Designing a binder for a lysine-rich face of a GIY-YIG protein

How does a small protein grip a surface where oily side chains lie among lysines and glutamates? The oily groups favor being covered, while the charged ones need water or a polar partner. That is the problem posed by this GIY-YIG domain-containing protein from candidate division MSBL1. All structures and binding outcomes here are computer predictions, with nothing measured.

The target sequence, which may be one domain of the protein, is: MYYVYMLRLSDNSIYTGFTSDLEGRIKAHKSGRGSKYVKGRLPLKLVYVEKHKSRSEVMHRENQIKKWSKEKKEKLIQNQKPLKP

The starting design, an 86-residue minibinder, is: METIEMRNSRNGVSERDAPAPDRRFTIIAMDDPERDIVQLVVFEKSPDSDDDYGRAAAARVPGDPNRFRRVIRLAGREFDVIVTVE

Computed backbone of the complex, before any changes:
């Protein structure tokens, strides 16, 4: 199982990444052991997650998202589906 | 009603299975301290994918420094989801 995720950073920017270990990757980012970009902009908040069955699917999805404006990423974050009652 | 206990580090994330009759779900708990909630993101497992089933907010238990709670219904089964943030 693979995850695409988005972090809200202290400068209000959005960081996009992928991982096969969501909990471990978020823990690494929080402790400053993830990315230099994220370390310099702590604290973070996990604001978006989606799941993919294969590495190729998750890499393709991340490549799509990299081309998006910040505004398009914000809309994805804002338009997340509510749980049906 | 089944209880699902989840444990997050502060500003963290965790994931648990939520088995219902004939359908399989997972729940991802994501801390959202700015809104004083834990966001629960639910996926339904299928042979080919885990499909986005929706989100709900777990509210802070009144008077509790660490716990958030939400009752959700998945495929006709109720789950009492309790997230401890430590």
């Amino acid at each position: 199982m693979y995850y695409v995720y988005m972090l809200r950073l202290s400068d209000n920017s959005i960081y996009t990444g992928f991982t096969s270990d969501l909990e471990g990757r978020i823990k690494a980012h929080k402790s400053g052991r993830g990315s230099k970009y994220v370390k310099g902009r702590l604290p973070l908040k996990l604001v978006y997650v989606e799941k993919h069955k294969s590495r190729s699917e998750v890499m393709h999805r991340e490549n799509q998202i990299k081309k998006w404006s910040k505004e398009k990423k914000e809309k994805l974050i804002q338009n997340q589906k509510p749980l049906k009652p | 009603m089944e209880t699902i206990e989840m444990r997050n580090s502060r500003n963290g994330v965790s994931e648990r299975d939520a088995p219902a009759p004939d359908r399989r779900f997972t729940i991802i708990a994501m801390d959202d301290p700015e809104r004083d909630i834990v966001q629960l993101v639910v996926f339904e497992k299928s042979p080919d994918s885990d499909d986005d089933y929706g989100r709900a907010a777990a509210a802070r238990v009144p008077g509790d420094p660490n716990r958030f709670r939400r009752v959700i219904r998945l495929a006709g089964r109720e789950f009492d989801v309790i997230v401890t943030v430590e």

The binder begins with its strands against the target's Leu22, Leu46, Val49 and Leu83, and with acidic side chains paired to target Lys45, Lys51 and Lys53. Every substitution is made in the binder, and each trial is compared with the running best.

What happens on changing glutamate 15 to methionine, aspartate 32 to tyrosine and phenylalanine 43 to glutamate? Computed binding drops sharply, and no reliable pose emerges. Glu15 and Asp32 had formed salt bridges with target Lys51 and Lys45, while Phe43 lay against target Val49, Glu50 and Lys51. Losing charge pairs or putting an acid near Glu50 could each be costly.

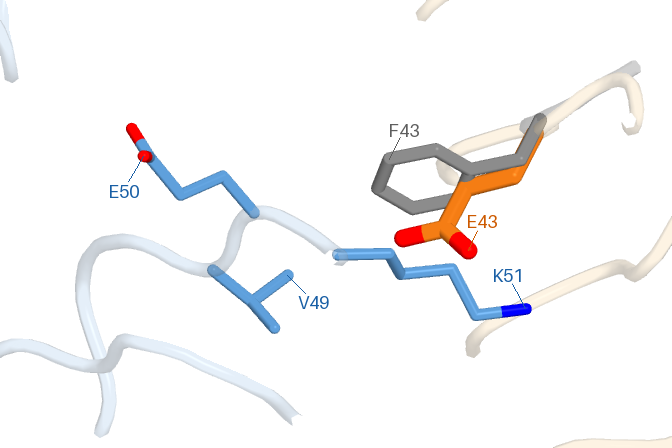
Phenylalanine 43 to glutamate, overlaid on the earlier pose by target Val49, Glu50 and Lys51, with the old side chain gray, the new one orange and the target blue. Only one of the repeated predictions is pictured each time, with dashes for its possible hydrogen bonds; a bond that most other predictions lack is treated as absent in the text.

What about aspartate 52 to asparagine? Predicted affinity is higher, and this becomes the running best. Both versions of this strand residue hydrogen-bond through the backbone to target Lys81, and binder Met30 and Val41 actually lose touch with target Val49. The contacts do not explain the gain, though a neutral amide may be easier to shield from water.

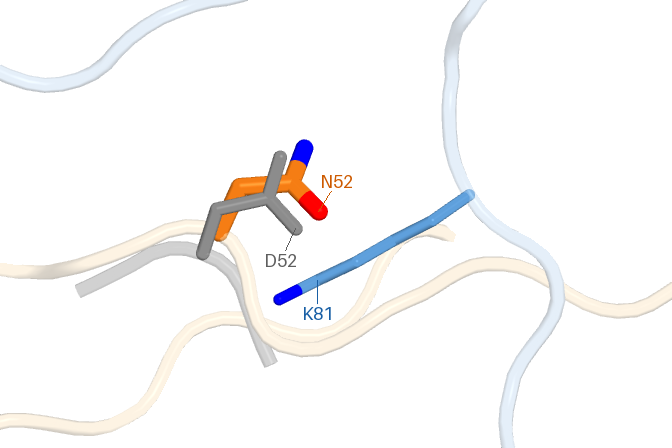
Aspartate 52 to asparagine, beside target Lys81.

How does glutamate 34 to leucine fare in a binder loop? It is expected to hurt badly. The salt bridge to target Lys45 disappears, leucine finds no lasting partner, and the binder docks differently. That charge pair may help position the binder at this stage.

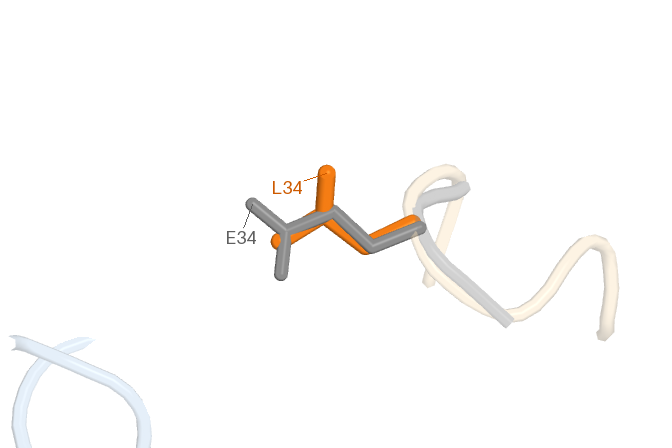
Glutamate 34 to leucine, with the old binder overlaid on the new pose.

Does glutamine 39 to glutamate make a difference? Computed binding goes down. Neither side chain keeps in contact with the target from this strand position, but binder Asn52 loses its bond to target Lys81. Any effect of the added charge seems indirect.

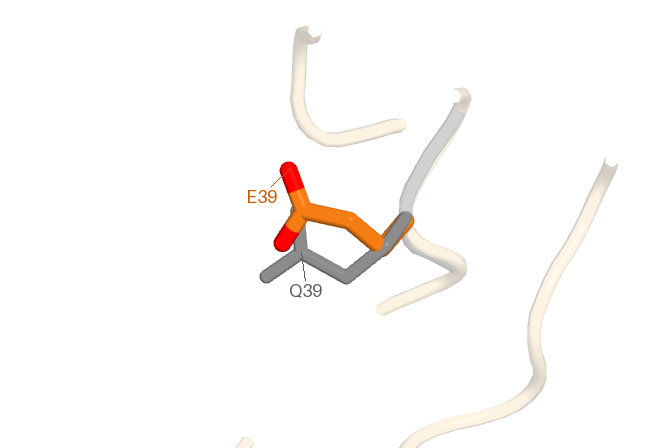
Glutamine 39 to glutamate, with no target residue close enough to draw.

What comes of aspartate 36 to glycine with asparagine 52 to aspartate? Predicted affinity is much lower. Position 36 has no stable target contact either way, and position 52 keeps its backbone bond to target Lys81. Reversing the earlier gain probably contributes, and glycine may loosen its strand.

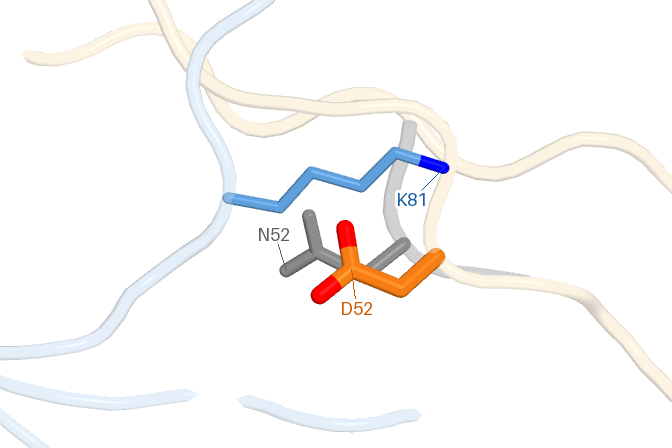
Asparagine 52 to aspartate, next to target Lys81.

How about serine 9 to arginine, methionine 30 to leucine and aspartate 31 to leucine? Computed binding falls steeply. Arg9 gives up serine's hydrogen bond to target Lys30, Leu30 holds target Leu46 but loses Val47, and Leu31 no longer grazes target Lys45. Binder Glu34 also loses its salt bridge, so the damage has several possible sources.

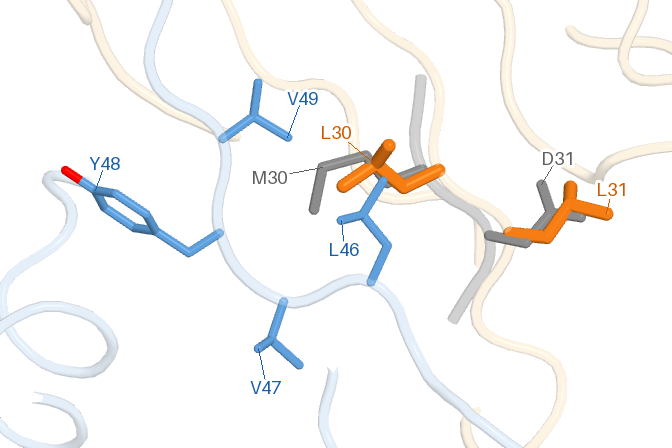
Methionine 30 and aspartate 31 each changed to leucine, near target Leu46, Val47, Tyr48 and Val49.

What does phenylalanine 43 to histidine do? This is expected to hurt considerably. Histidine still meets target Val49 and Lys51 but loses Glu50. Elsewhere, the Glu34 salt bridge breaks and binder Asp48 approaches the like-charged target Glu57. The smaller, more polar ring probably covers this patch of target strand less well.

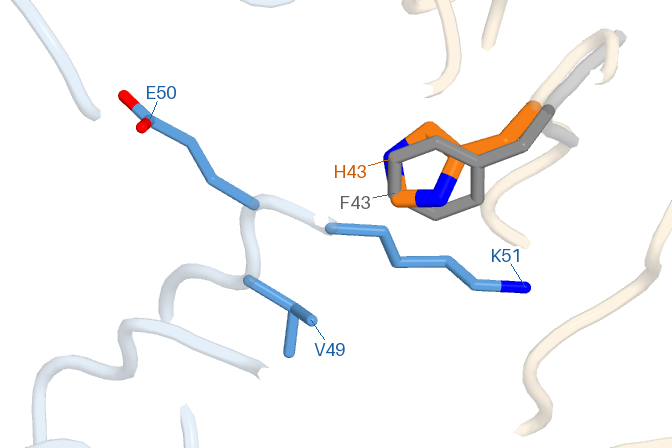
Phenylalanine 43 to histidine, against target Val49, Glu50 and Lys51.

And serine 14 to lysine with methionine 30 to leucine? Predicted affinity falls far, with no dependable pose. Ser14 had only brushed target Glu23, while Met30 rested on target Leu46 and Val47. Leu30 has now appeared in two poor variants, but never alone.

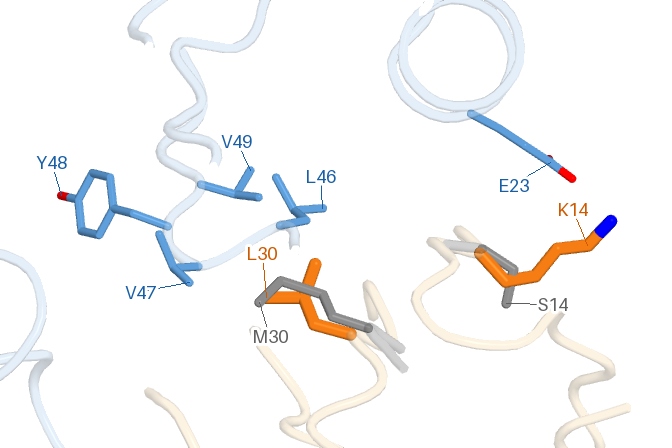
Methionine 30 to leucine and serine 14 to lysine, with target Glu23 and Leu46 through Val49.

What follows from phenylalanine 43 to tyrosine, aspartate 50 to methionine and arginine 55 to threonine? Computed binding is about unchanged, and the running best stays. Tyr43 loses target Val49 but hydrogen-bonds to the Lys51 backbone. Met50 gives up salt bridges to target Lys51 and Lys53 while lying along both, as well as Met1 and His52. Thr55 preserves the backbone pairing with target Lys81 and Leu83. Gains and losses may be cancelling.

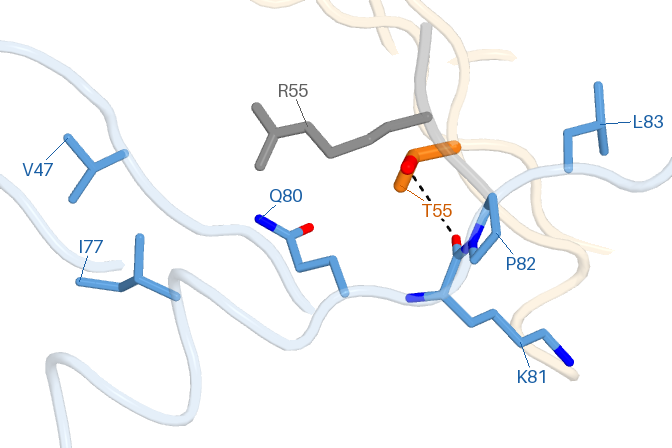
Arginine 55 to threonine, among target Val47, Ile77 and Gln80 through Leu83.

What if we change glutamate 15 to asparagine and methionine 30 to glycine? Computed binding goes down a long way, and the pose becomes uncertain. Glu15 had hydrogen-bonded to target Tyr3 and paired with Lys51, which a shorter, neutral side chain is unlikely to match. Glycine removes the side chain that met target Leu46 and Val47, and may also weaken the binder's strand.

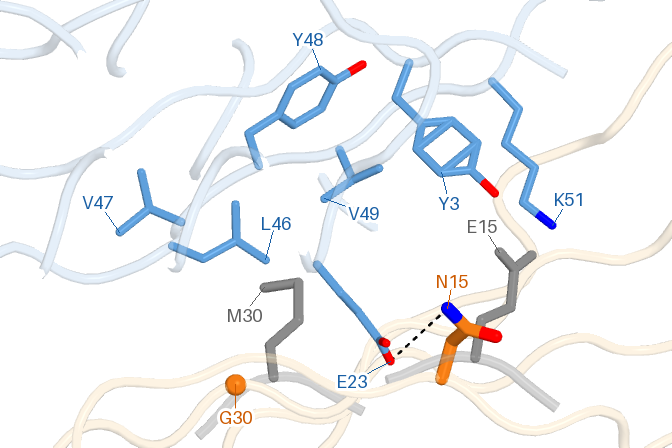
Glutamate 15 to asparagine and methionine 30 to glycine, near target Tyr3, Leu46, Val47 and Lys51.

Where do aspartate 32 to glutamate, serine 46 to glutamate and arginine 55 to histidine lead? Predicted affinity is far lower. Glu32 retains the salt bridge to target Lys45, and Glu46, like serine, only skims target Lys53. His55 keeps the backbone pairing but leans on target Lys81 and Pro82 instead of Gln80. Binder Glu34 and Asn52 lose their bonds, suggesting a wider disturbance.

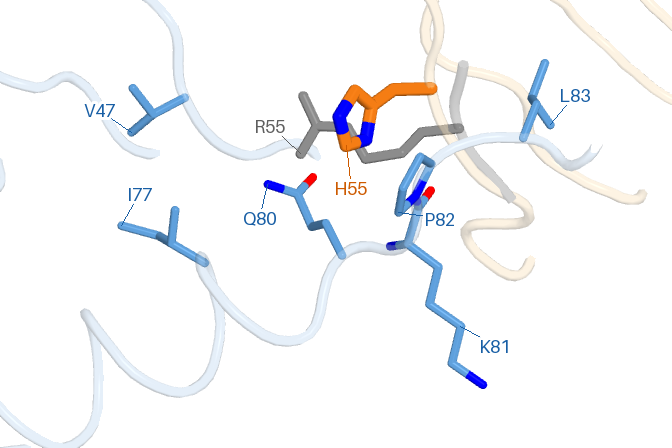
Arginine 55 to histidine, beside target Gln80, Lys81, Pro82 and Leu83.

What is the effect of isoleucine 37 to valine with aspartate 50 to phenylalanine? The pair is expected to help, and both substitutions join the running best. Position 37 has no persistent target contact before or after. Phe50 trades aspartate's salt bridges for packing across target Met1, Lys51, His52 and Lys53. A ring can rest on the hydrocarbon stems of lysines, making this the likelier contributor, though it is not tested alone.

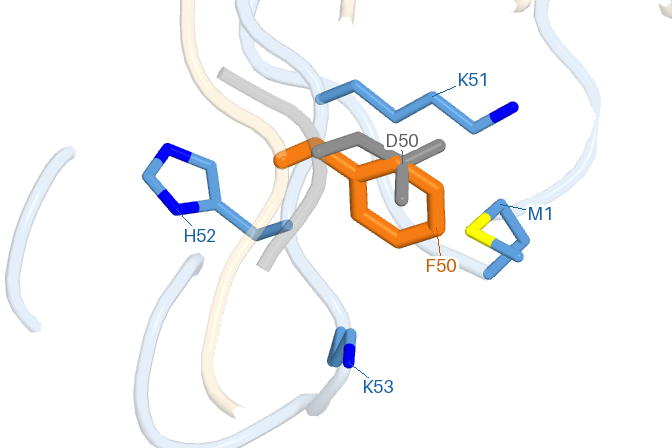
Aspartate 50 to phenylalanine, with target Met1, Lys51, His52 and Lys53.

What about isoleucine 28 to leucine, methionine 30 to alanine and arginine 70 to glutamine? Computed binding goes up, and all three are carried forward. Leu28 makes lighter contact with target Tyr3, Leu22 and Val49, Ala30 just reaches target Leu46, and Gln70 newly brushes target Lys84. The binder's early loop changes partners: Ser9 now bonds to target Glu23 and Lys27, and Asn11 to Lys30 instead of Leu44. Less bulk may let the binder settle differently against this helix.

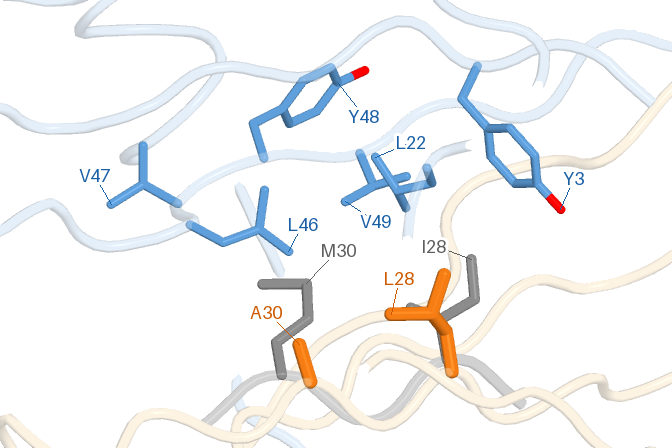
Isoleucine 28 to leucine and methionine 30 to alanine, facing target Tyr3, Leu22 and Leu46 through Val49.

How does arginine 35 to lysine turn out? Predicted affinity is much lower. In this loop, arginine had hydrogen-bonded to the backbone of target Leu44 while lying against Lys45. Lysine loses that bond and brings its positive charge close to Lys45. Arginine's broad hydrogen-bonding tip seems to matter more than charge alone.

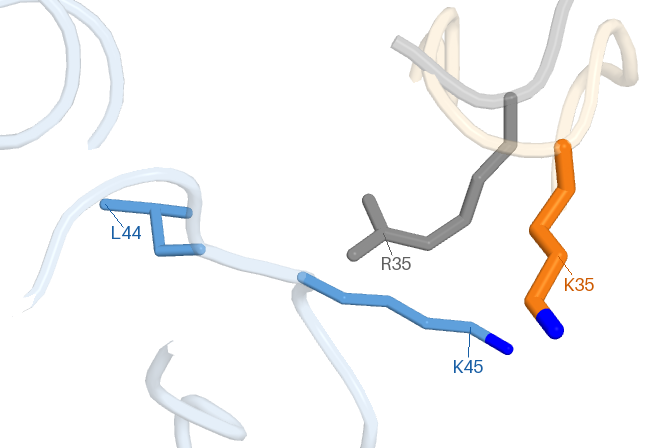
Arginine 35 to lysine, by target Leu44 and Lys45.

What results from phenylalanine 50 to methionine with glycine 54 to alanine? They are expected to hurt greatly, and no trustworthy pose remains. Phe50 had covered target Met1, Lys51 and Lys53, while Gly54 sat lightly by target Lys81 and Leu83. Methionine was tolerated at position 50 in an earlier combination, so crowding by alanine is a plausible but unproven cause.

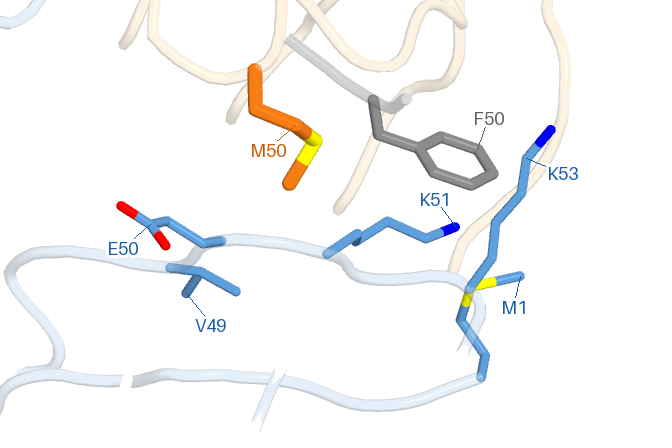
Phenylalanine 50 to methionine, overlaid on the earlier pose near target Met1, Lys51 and Lys53.

What happens with glycine 12 to glutamate, arginine 35 to lysine and tyrosine 53 to alanine? Computed binding drops heavily. Where glycine made only faint contact, Glu12 pairs with target Lys27 but also sits near the negative Glu23. Ala53 largely gives up tyrosine's packing on target Leu83, and binder Ser9 and Asn11 lose their hydrogen bonds. Lys35 again lacks the bond to target Leu44 and could alone account for much of the decline.

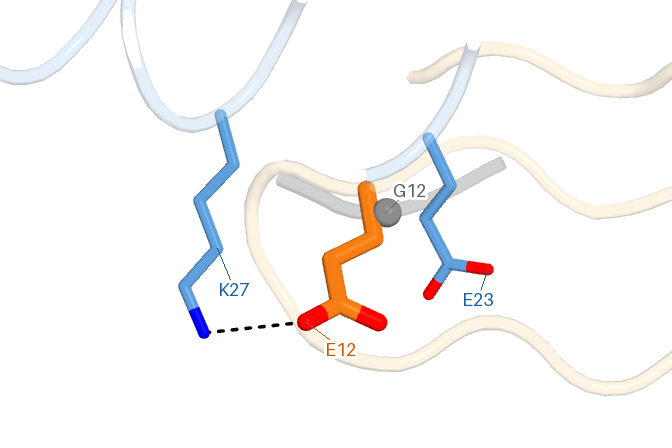
Glycine 12 to glutamate, near target Glu23 and Lys27.

The best design overall carries Leu28, Ala30, Val37, Phe50, Asn52 and Gln70. Its predicted affinity is far higher than the starting design's, and its interface is modelled with confidence.

Its sequence is: METIEMRNSRNGVSERDAPAPDRRFTILAADDPERDVVQLVVFEKSPDSFDNYGRAAAARVPGDPNRFRQVIRLAGREFDVIVTVE

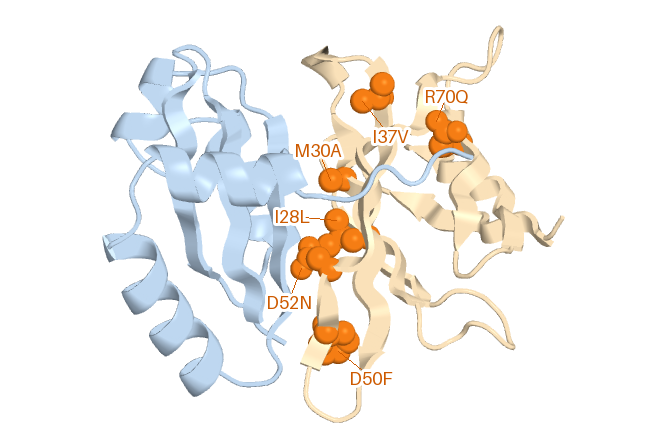
The final complex, with the target pale blue, the binder pale orange and the changed side chains as orange spheres.

The predictions favor large aromatic rings at binder positions 43 and 50, covering the target's Val49 to Lys53 stretch and Met1. They favor arginine at 35 for the target's Leu44 backbone, and neutral asparagine at 52, which ends up bonded to the target's Val49 backbone. The best design also keeps Glu15 against target Tyr3 and Lys51, and small polar residues at 9 and 11 against the target helix. Binder Val42, Tyr53 and Ile72 gather around target Leu83, whose backbone pairs with binder Arg55 and Arg73. Leu28 and Ala30 are supported only as part of a combination.

The clearest things to avoid, on these predictions, are histidine at 43, lysine at 35, leucine at 34 and glutamate at 39, with more tentative warnings against replacing Glu15 or enlarging Gly54. For all its lysines, this target does not appear to reward simply adding negative charge.